Designing a minibinder against a PAS domain-containing sensor histidine kinase

The target is a PAS domain-containing sensor histidine kinase from Methylococcaceae.

Target sequence: MKMESQEGIWVTDTDWVIFKVNQAFTHITGFSTAEALGQTPNLLRSERHDQGFYAALWHNVNTTGAWQGEIWNRRKNGEDYPAWTSITAVYGDDGAVIYYVGMQSDISQQKTAAAPIEQGLS

Starting binder sequence: MFFFFFFSFDSIESQQIQAMYLFVLVFLEELEEMKKNGDPDYEKELKKFKKFFKILSKQFKKIVKKQ

Computed backbone of the complex, before any changes:
Amino acid sequence: MKMESQEGIWVTDTDWVIFKVNQAFTHITGFSTAEALGQTPNLLRSERHDQGFYAALWHNVNTTGAWQGEIWNRRKNGEDYPAWTSITAVYGDDGAVIYYVGMQSDISQQKTAAAPIEQGLS
Amino acid sequence: MFFFFFFSFDSIESQQIQAMYLFVLVFLEELEEMKKNGDPDYEKELKKFKKFFKILSKQFKKIVKKQ
């Protein structure tokens, strides 16, 4: 059992361009800091969600300042993984957004551990 | 170090406090790495952090007082 549980964090400017990530982000996603900087969070997009899913997500962030939920991401090595994700706007003194912050927990191990034990279904 | 996720967005204020905390954590991690490596942009980045930390501190005080 791993004693370490780390949240991957990215920070973007108002154009959604990543300018900071933490070390846990690089471990979870497989992208180095240098590879992630200058990209958008779409770097992690998998084919498991349609455009409507992402449109609803952006709408919530733009209207309420936040969104949370499960997103299926794709690591650099091509593996899809589920992440519990929080995306939040950070506001400056004048009430305008200055940054967006994303936090993700890789929940692939939790799903494996919590999955029903099904033998011989196929 | 244990990290508890809790994503109960009971209010915009809760979401803002969590985002401020995460923002600070990411900046501090990068600043420590830059300092250790002698990164020539360290002082520039530290200046940016101090400016944003001042803004976040004002927002935090406003949130707490509004309660």

All structures described here, and all gains, losses and unchanged outcomes, are computed rather than measured.

What does E29R/E45F do to the starting binder?

Prediction: Binding is expected to weaken. Binder E29 originally rests against target N22 and hydrogen-bonds to the backbone of target Q23, while binder E45 forms a salt bridge with target K20. The variant cannot be placed reliably. Removing negative charge near that lysine may hurt, though the substitutions' effects cannot be separated. The starting binder remains the working design.

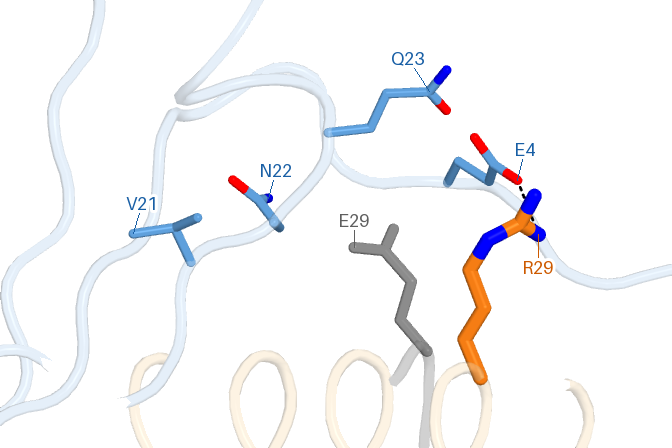
Binder E29R near target V21, N22 and Q23, with the old side chain gray, the new one orange and target residues blue. In every panel, a dashed line is a polar contact in that particular model; the text goes by what most predictions agree on, which may be fewer bonds.

How does the working design respond to E30D/Q59R?

Prediction: Computed affinity stays about the same. The shorter aspartate keeps the salt bridge to target K20 but loses the glutamate's packing. The arginine lies against target Y91 and G92, which glutamine only grazes, and hydrogen-bonds to the Y91 backbone. Loss and gain may cancel, and neither substitution is kept.

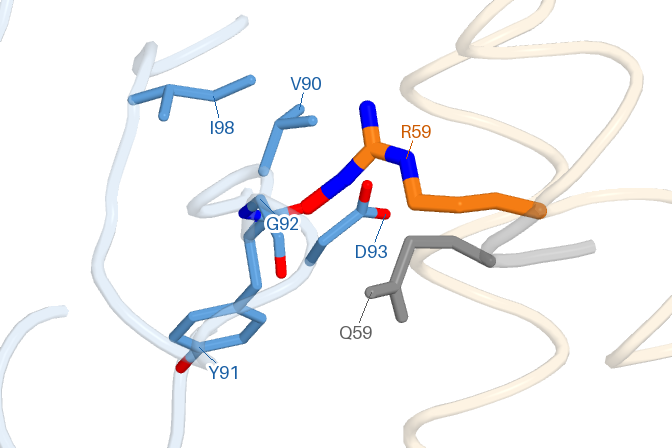
Binder Q59R beside target Y91, G92 and D93.

What happens when F52A replaces a ring in the binder's third helix with a methyl group?

Prediction: The substitution is predicted to strengthen binding. The phenylalanine sits against target Y99, which alanine hardly reaches, but binder Q59 gains contact with target Y91. Removing bulk may let the helix settle more favorably. F52A enters the working design.

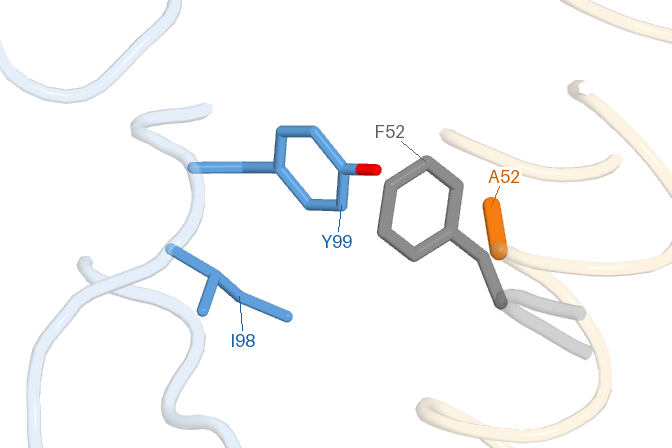
Binder F52A beside target I98 and Y99.

What is the effect of A19L, in the binder's second helix?

Prediction: Modelled affinity decreases sharply. The alanine nestles against T88 and V101 on the target's strands, and with leucine no dependable bound arrangement emerges. The helix probably lies too close to the sheet here for a larger side chain. Alanine stays.

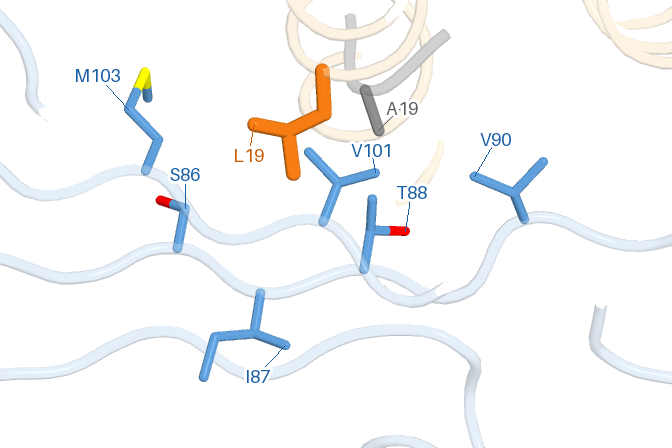
Binder A19L among target T88, V90, V101 and M103.

How does F23K, a turn along the same helix, fare?

Prediction: It is expected to weaken binding greatly. The phenylalanine covers a nonpolar patch of target V11, F19 and Y99, whereas the lysine variant has no trustworthy placement. Burying a charge without a partner is costly, which probably explains the result. The substitution is dropped.

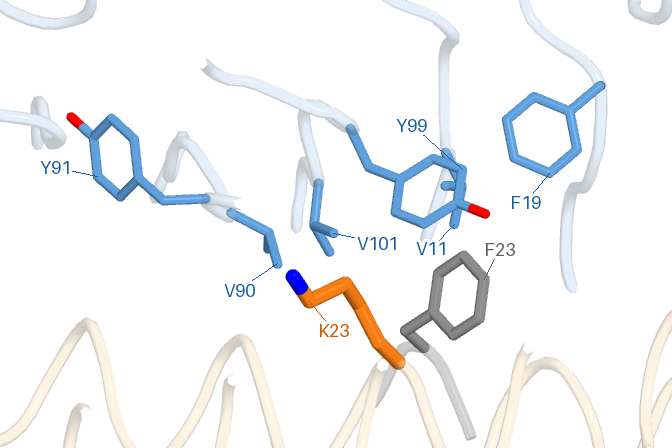
Binder F23K, laid onto the earlier design's pose, near target V11, F19 and Y99.

And what does F23V do at that position?

Prediction: Computed affinity increases greatly. Valine keeps contact with target V11 and Y99 and gives up target F19, which binder F27 now meets. Binder L22 also gains contact with target V101, and binder Q16 a hydrogen bond to the backbone of target A89. A compact nonpolar residue seems to let its neighbors fit better. F23V joins F52A in the working design.

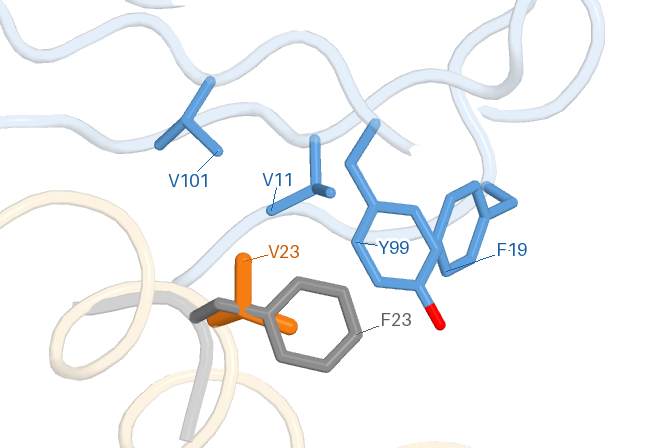
Binder F23V with target V11, F19, Y99 and V101.

Does F9N/K62Y alter binding?

Prediction: Modelled affinity is essentially unchanged. Binder position 9, in a loop, makes no lasting target contact as either residue. Binder K62 only skims target D93, and tyrosine finds no stable partner. Little interface is at stake, and the pair is set aside.

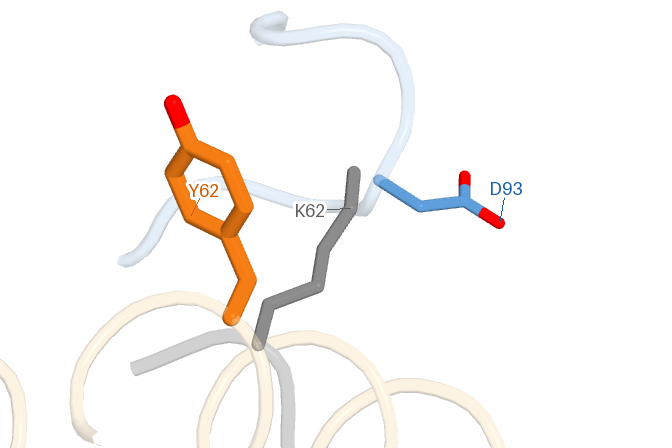
Binder K62Y near target D93.

What follows from E29Y/Q59D?

Prediction: This pair is predicted to weaken binding severely. Tyrosine still hydrogen-bonds to target Q23, but lacks the glutamate's backbone bond and its packing with target N22 and Q23. Binder Q59, which by now hydrogen-bonds to the backbone of target Y91 and D93, becomes a negative charge beside D93. Binder Q16 also loses its hold on target A89 and Y91, although binder F9 and Q15 gain contacts. Charge repulsion is a plausible contributor, and neither substitution is retained.

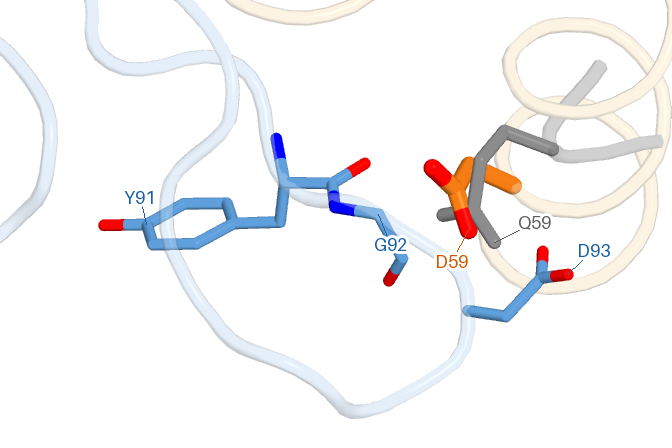
Binder Q59D with target Y91, G92 and D93.

How does the binder fare with F4Y/F27L?

Prediction: Computed affinity decreases steeply. Binder position 4, in the first helix, loses only a faint contact with target E7. At binder position 27, leucine keeps target K20 but misses target F19. Binder Q59 lets go of target Y91 and G92, while binder Q16 and M20 gain contacts. Losing the contact between aromatic rings may be the main cost. The working design stands.

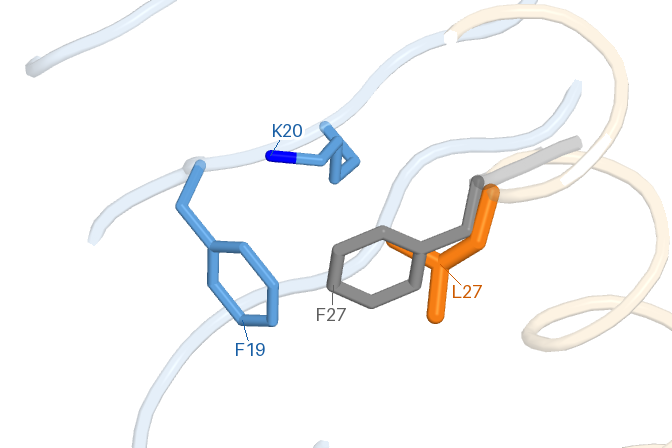
Binder F27L beside target F19 and K20.

What does a trial of F3L/E30M show?

Prediction: Binding is predicted to weaken. Neither residue at binder position 3 engages the target consistently. Methionine lies along target K20 as binder E30 does, but cannot form its salt bridge, suggesting that the charge matters as well as the packing. The pair is discarded.

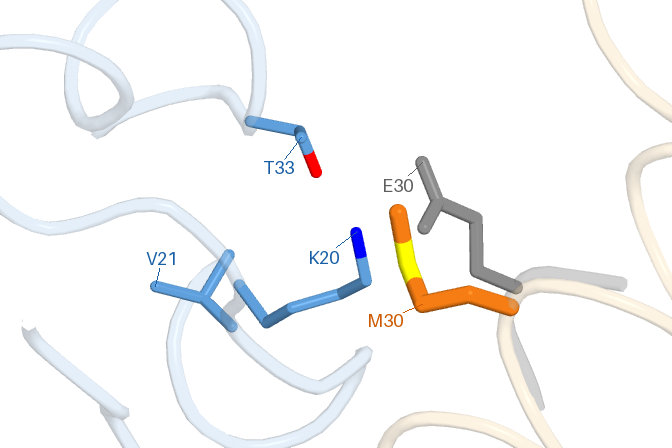
Binder E30M near target K20, V21 and T33.

What if two of those substitutions are combined as F3L/F27L?

Prediction: Modelled affinity decreases greatly. Binder position 3 stays out of the interface, and binder L27 again misses target F19. The binder shifts, its M20 meeting target V90 and Y99 as its Q59 leaves target Y91. Similar losses with different partner substitutions point toward F27L, though it is not tested alone. Both phenylalanines stay.

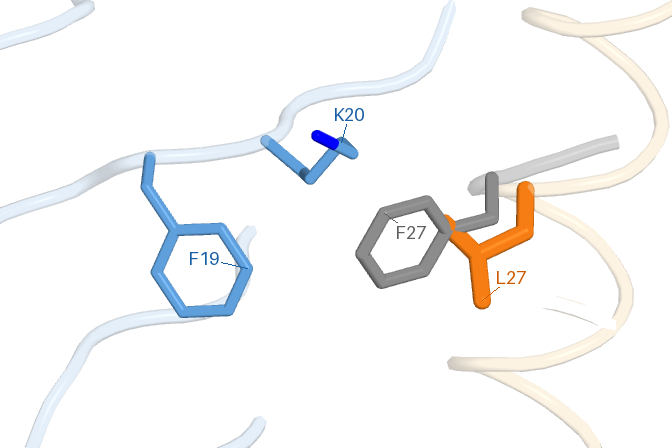
Binder F27L, from the F3L/F27L variant, with target F19 and K20.

How does V23P affect the working design?

Prediction: It is expected to weaken binding drastically. Valine fits against target V11 and Y99, while the proline variant yields no convincing complex. Proline is also small and nonpolar, but lacks the backbone hydrogen-bond donor that a helix uses, so it probably distorts the second helix. Valine is retained.

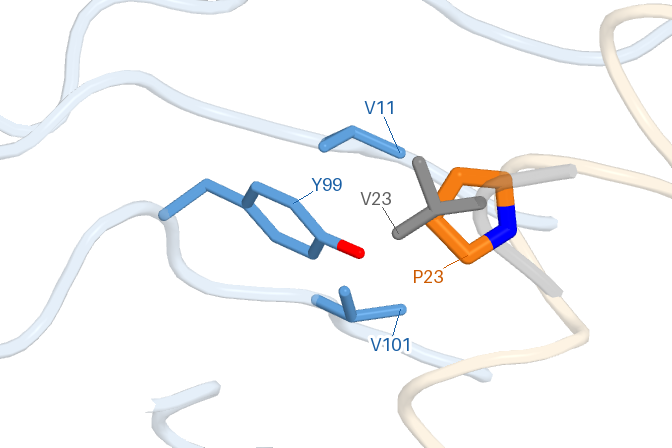
Binder V23P near target V11, Y99 and V101.

What comes of Q16L/A19K?

Prediction: Computed affinity decreases by a wide margin. Leucine loses the glutamine's hydrogen bond to the target A89 backbone and its contact with target Y91. Lysine keeps the alanine's partners, reaches target M103 and hydrogen-bonds to target S86, but binder L22 and V26 lose target V101 and N22, respectively. Crowding at binder position 19 would agree with A19L, though either substitution could contribute. Neither is kept.

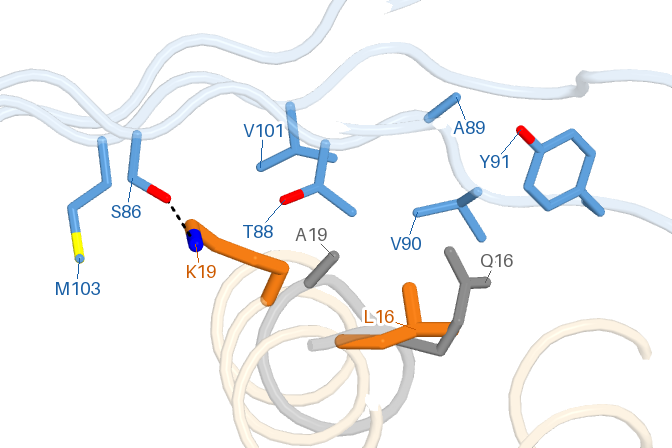
Binder Q16L/A19K among target S86, T88, A89, Y91 and V101.

What does F9Y do in the binder's loop?

Prediction: Expected binding strength is about the same. Phenylalanine has no persistent target contact, and tyrosine merely brushes target Q68, while binder V26 slips away from target N22. As with F9N/K62Y, the position appears peripheral. The working design is unchanged.

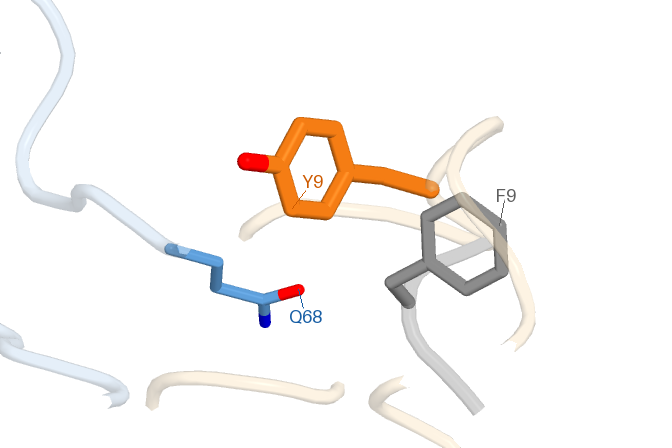
Binder F9Y near target Q68, with the old binder laid onto the new pose.

What is the outcome of F7L/Q15M?

Prediction: The pair is predicted to strengthen binding. Binder position 7 has no lasting target contact before or after. Binder Q15 only grazes target A66, Q68 and T88, whereas methionine settles against A66 and Q68. Binder M20 gains target V90, although binder Q16 loses its bond to target A89 and binder V26 loses target N22. Better nonpolar packing is a likely reason, but F7L may contribute. Both enter the working design.

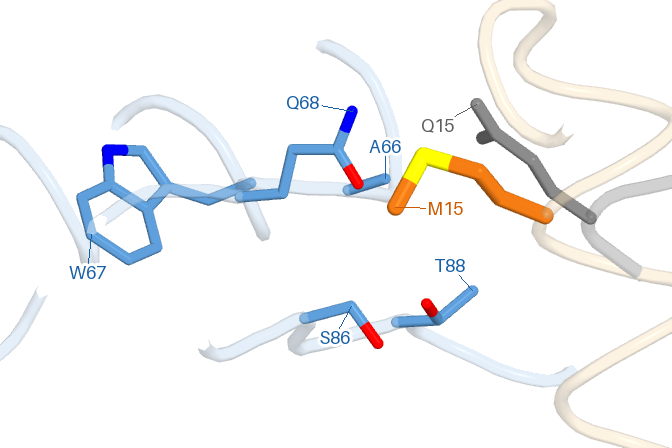
Binder Q15M beside target A66, Q68 and T88.

How does E45D/I55M, in the third helix, compare?

Prediction: Modelled affinity decreases. Aspartate preserves the salt bridge with target K20, and methionine makes fuller contact with target I98 than isoleucine does. These contacts do not explain the decline. The pair is not carried forward.

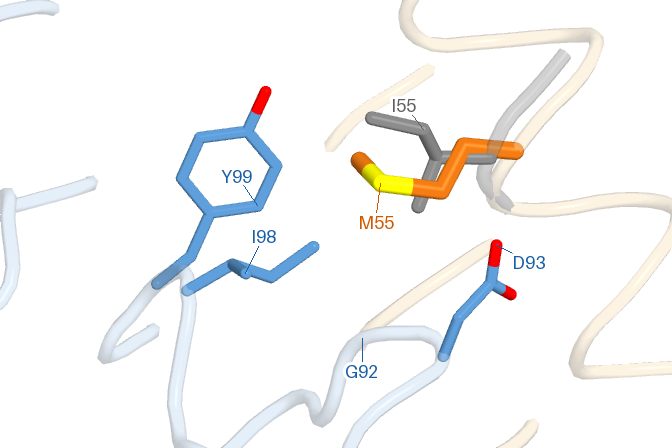
Binder I55M near target G92, I98 and Y99.

What happens when L22A/V23F moves bulk between neighboring positions?

Prediction: The exchange is expected to weaken binding. Alanine still touches target I9 and M103 but lacks the leucine's reach to target V101. Phenylalanine meets target V11 and Y99, as valine does, and binder Q16 loses target Y91. This fits the earlier preference for valine, though trimming the leucine may also cost. Both substitutions are dropped.

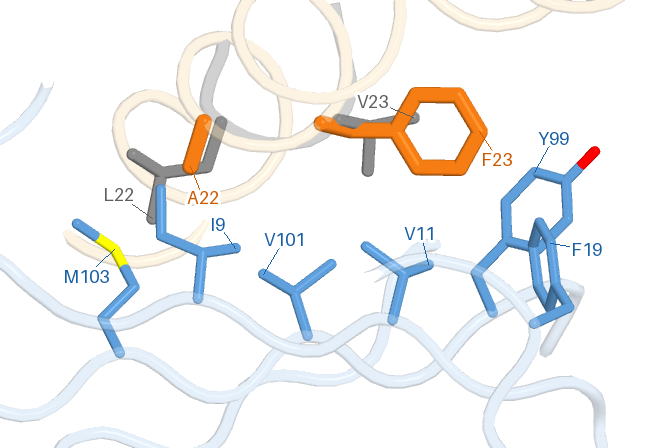
Binder L22A/V23F among target I9, V11, Y99, V101 and M103.

What does introducing a negative charge with Q16E do?

Prediction: Computed affinity holds roughly level. Glutamate keeps the contact with target Y91, adds a hydrogen bond to its backbone and reaches target V90, while binder Q59 loses its packing with target G92. The cost of stripping water from a charge may offset the gains. Glutamine stays.

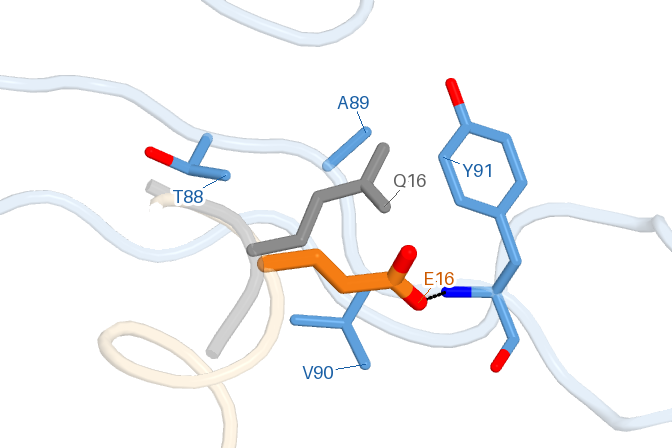
Binder Q16E beside target A89, V90 and Y91.

How does Q16R/F27M turn out?

Prediction: Binding is predicted to weaken. Arginine rests against target Y91 as glutamine does, and methionine keeps target F19 but loses target K20. Binder M15 and E29 lose some packing, and the salt bridge from binder K58 to target D93 disappears. Like leucine, methionine seems unable to cover the whole surface that phenylalanine spans, though the arginine may share responsibility. Neither is adopted.

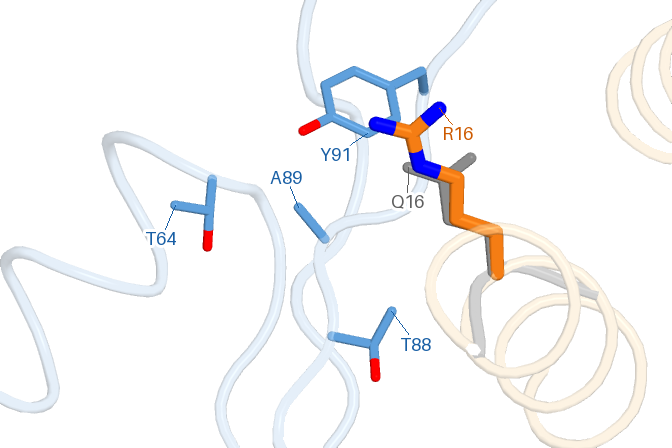
Binder Q16R near target T64, T88, A89 and Y91.

The best design overall carries F7L/Q15M/F23V/F52A. It is predicted to bind far more strongly than the starting binder, and its interface is modelled with confidence.

Final binder sequence: MFFFFFLSFDSIESMQIQAMYLVVLVFLEELEEMKKNGDPDYEKELKKFKKAFKILSKQFKKIVKKQ

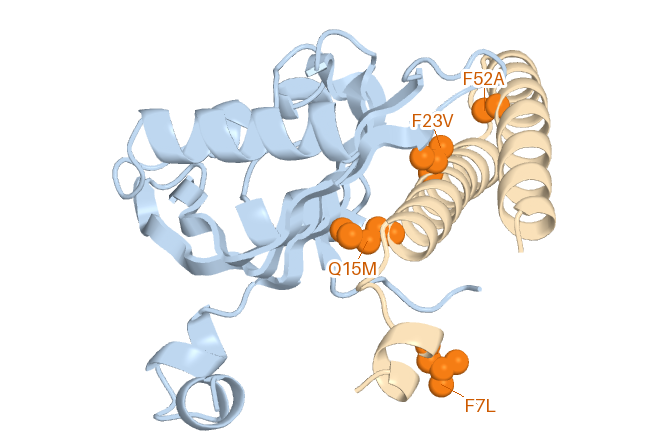
The whole final complex, with the target pale blue, the binder pale orange and the side chains that differ from the start as orange spheres.

The predictions favor a binder whose second helix lays well-sized nonpolar side chains across the target's strands. At its center, that means a tiny alanine at binder position 19 against target T88 and V101, and a compact valine at binder position 23 against target V11 and Y99. Around them, binder L22 covers target I9, V101 and M103, binder V26 meets target I9, K20 and V21, and the ring of binder F27 spans target F19 and K20. Methionine at binder position 15, favored together with F7L, extends the packing to target A66 and Q68. On the third helix, alanine is preferred to phenylalanine at position 52.

At the edges, the favored design keeps acidic binder residues E30 and E45 beside target K20, binder E29 at the backbone of target Q23, and binder K58 and Q59 by the target loop containing D93. Glutamine or glutamate suits binder position 16, next to target Y91. The predictions argue against bulk at binder position 19 and against lysine or proline at position 23. Less directly, because the evidence comes from paired substitutions, they also discourage removing the ring at binder position 27, neutralizing position 30, or placing an acid at position 59.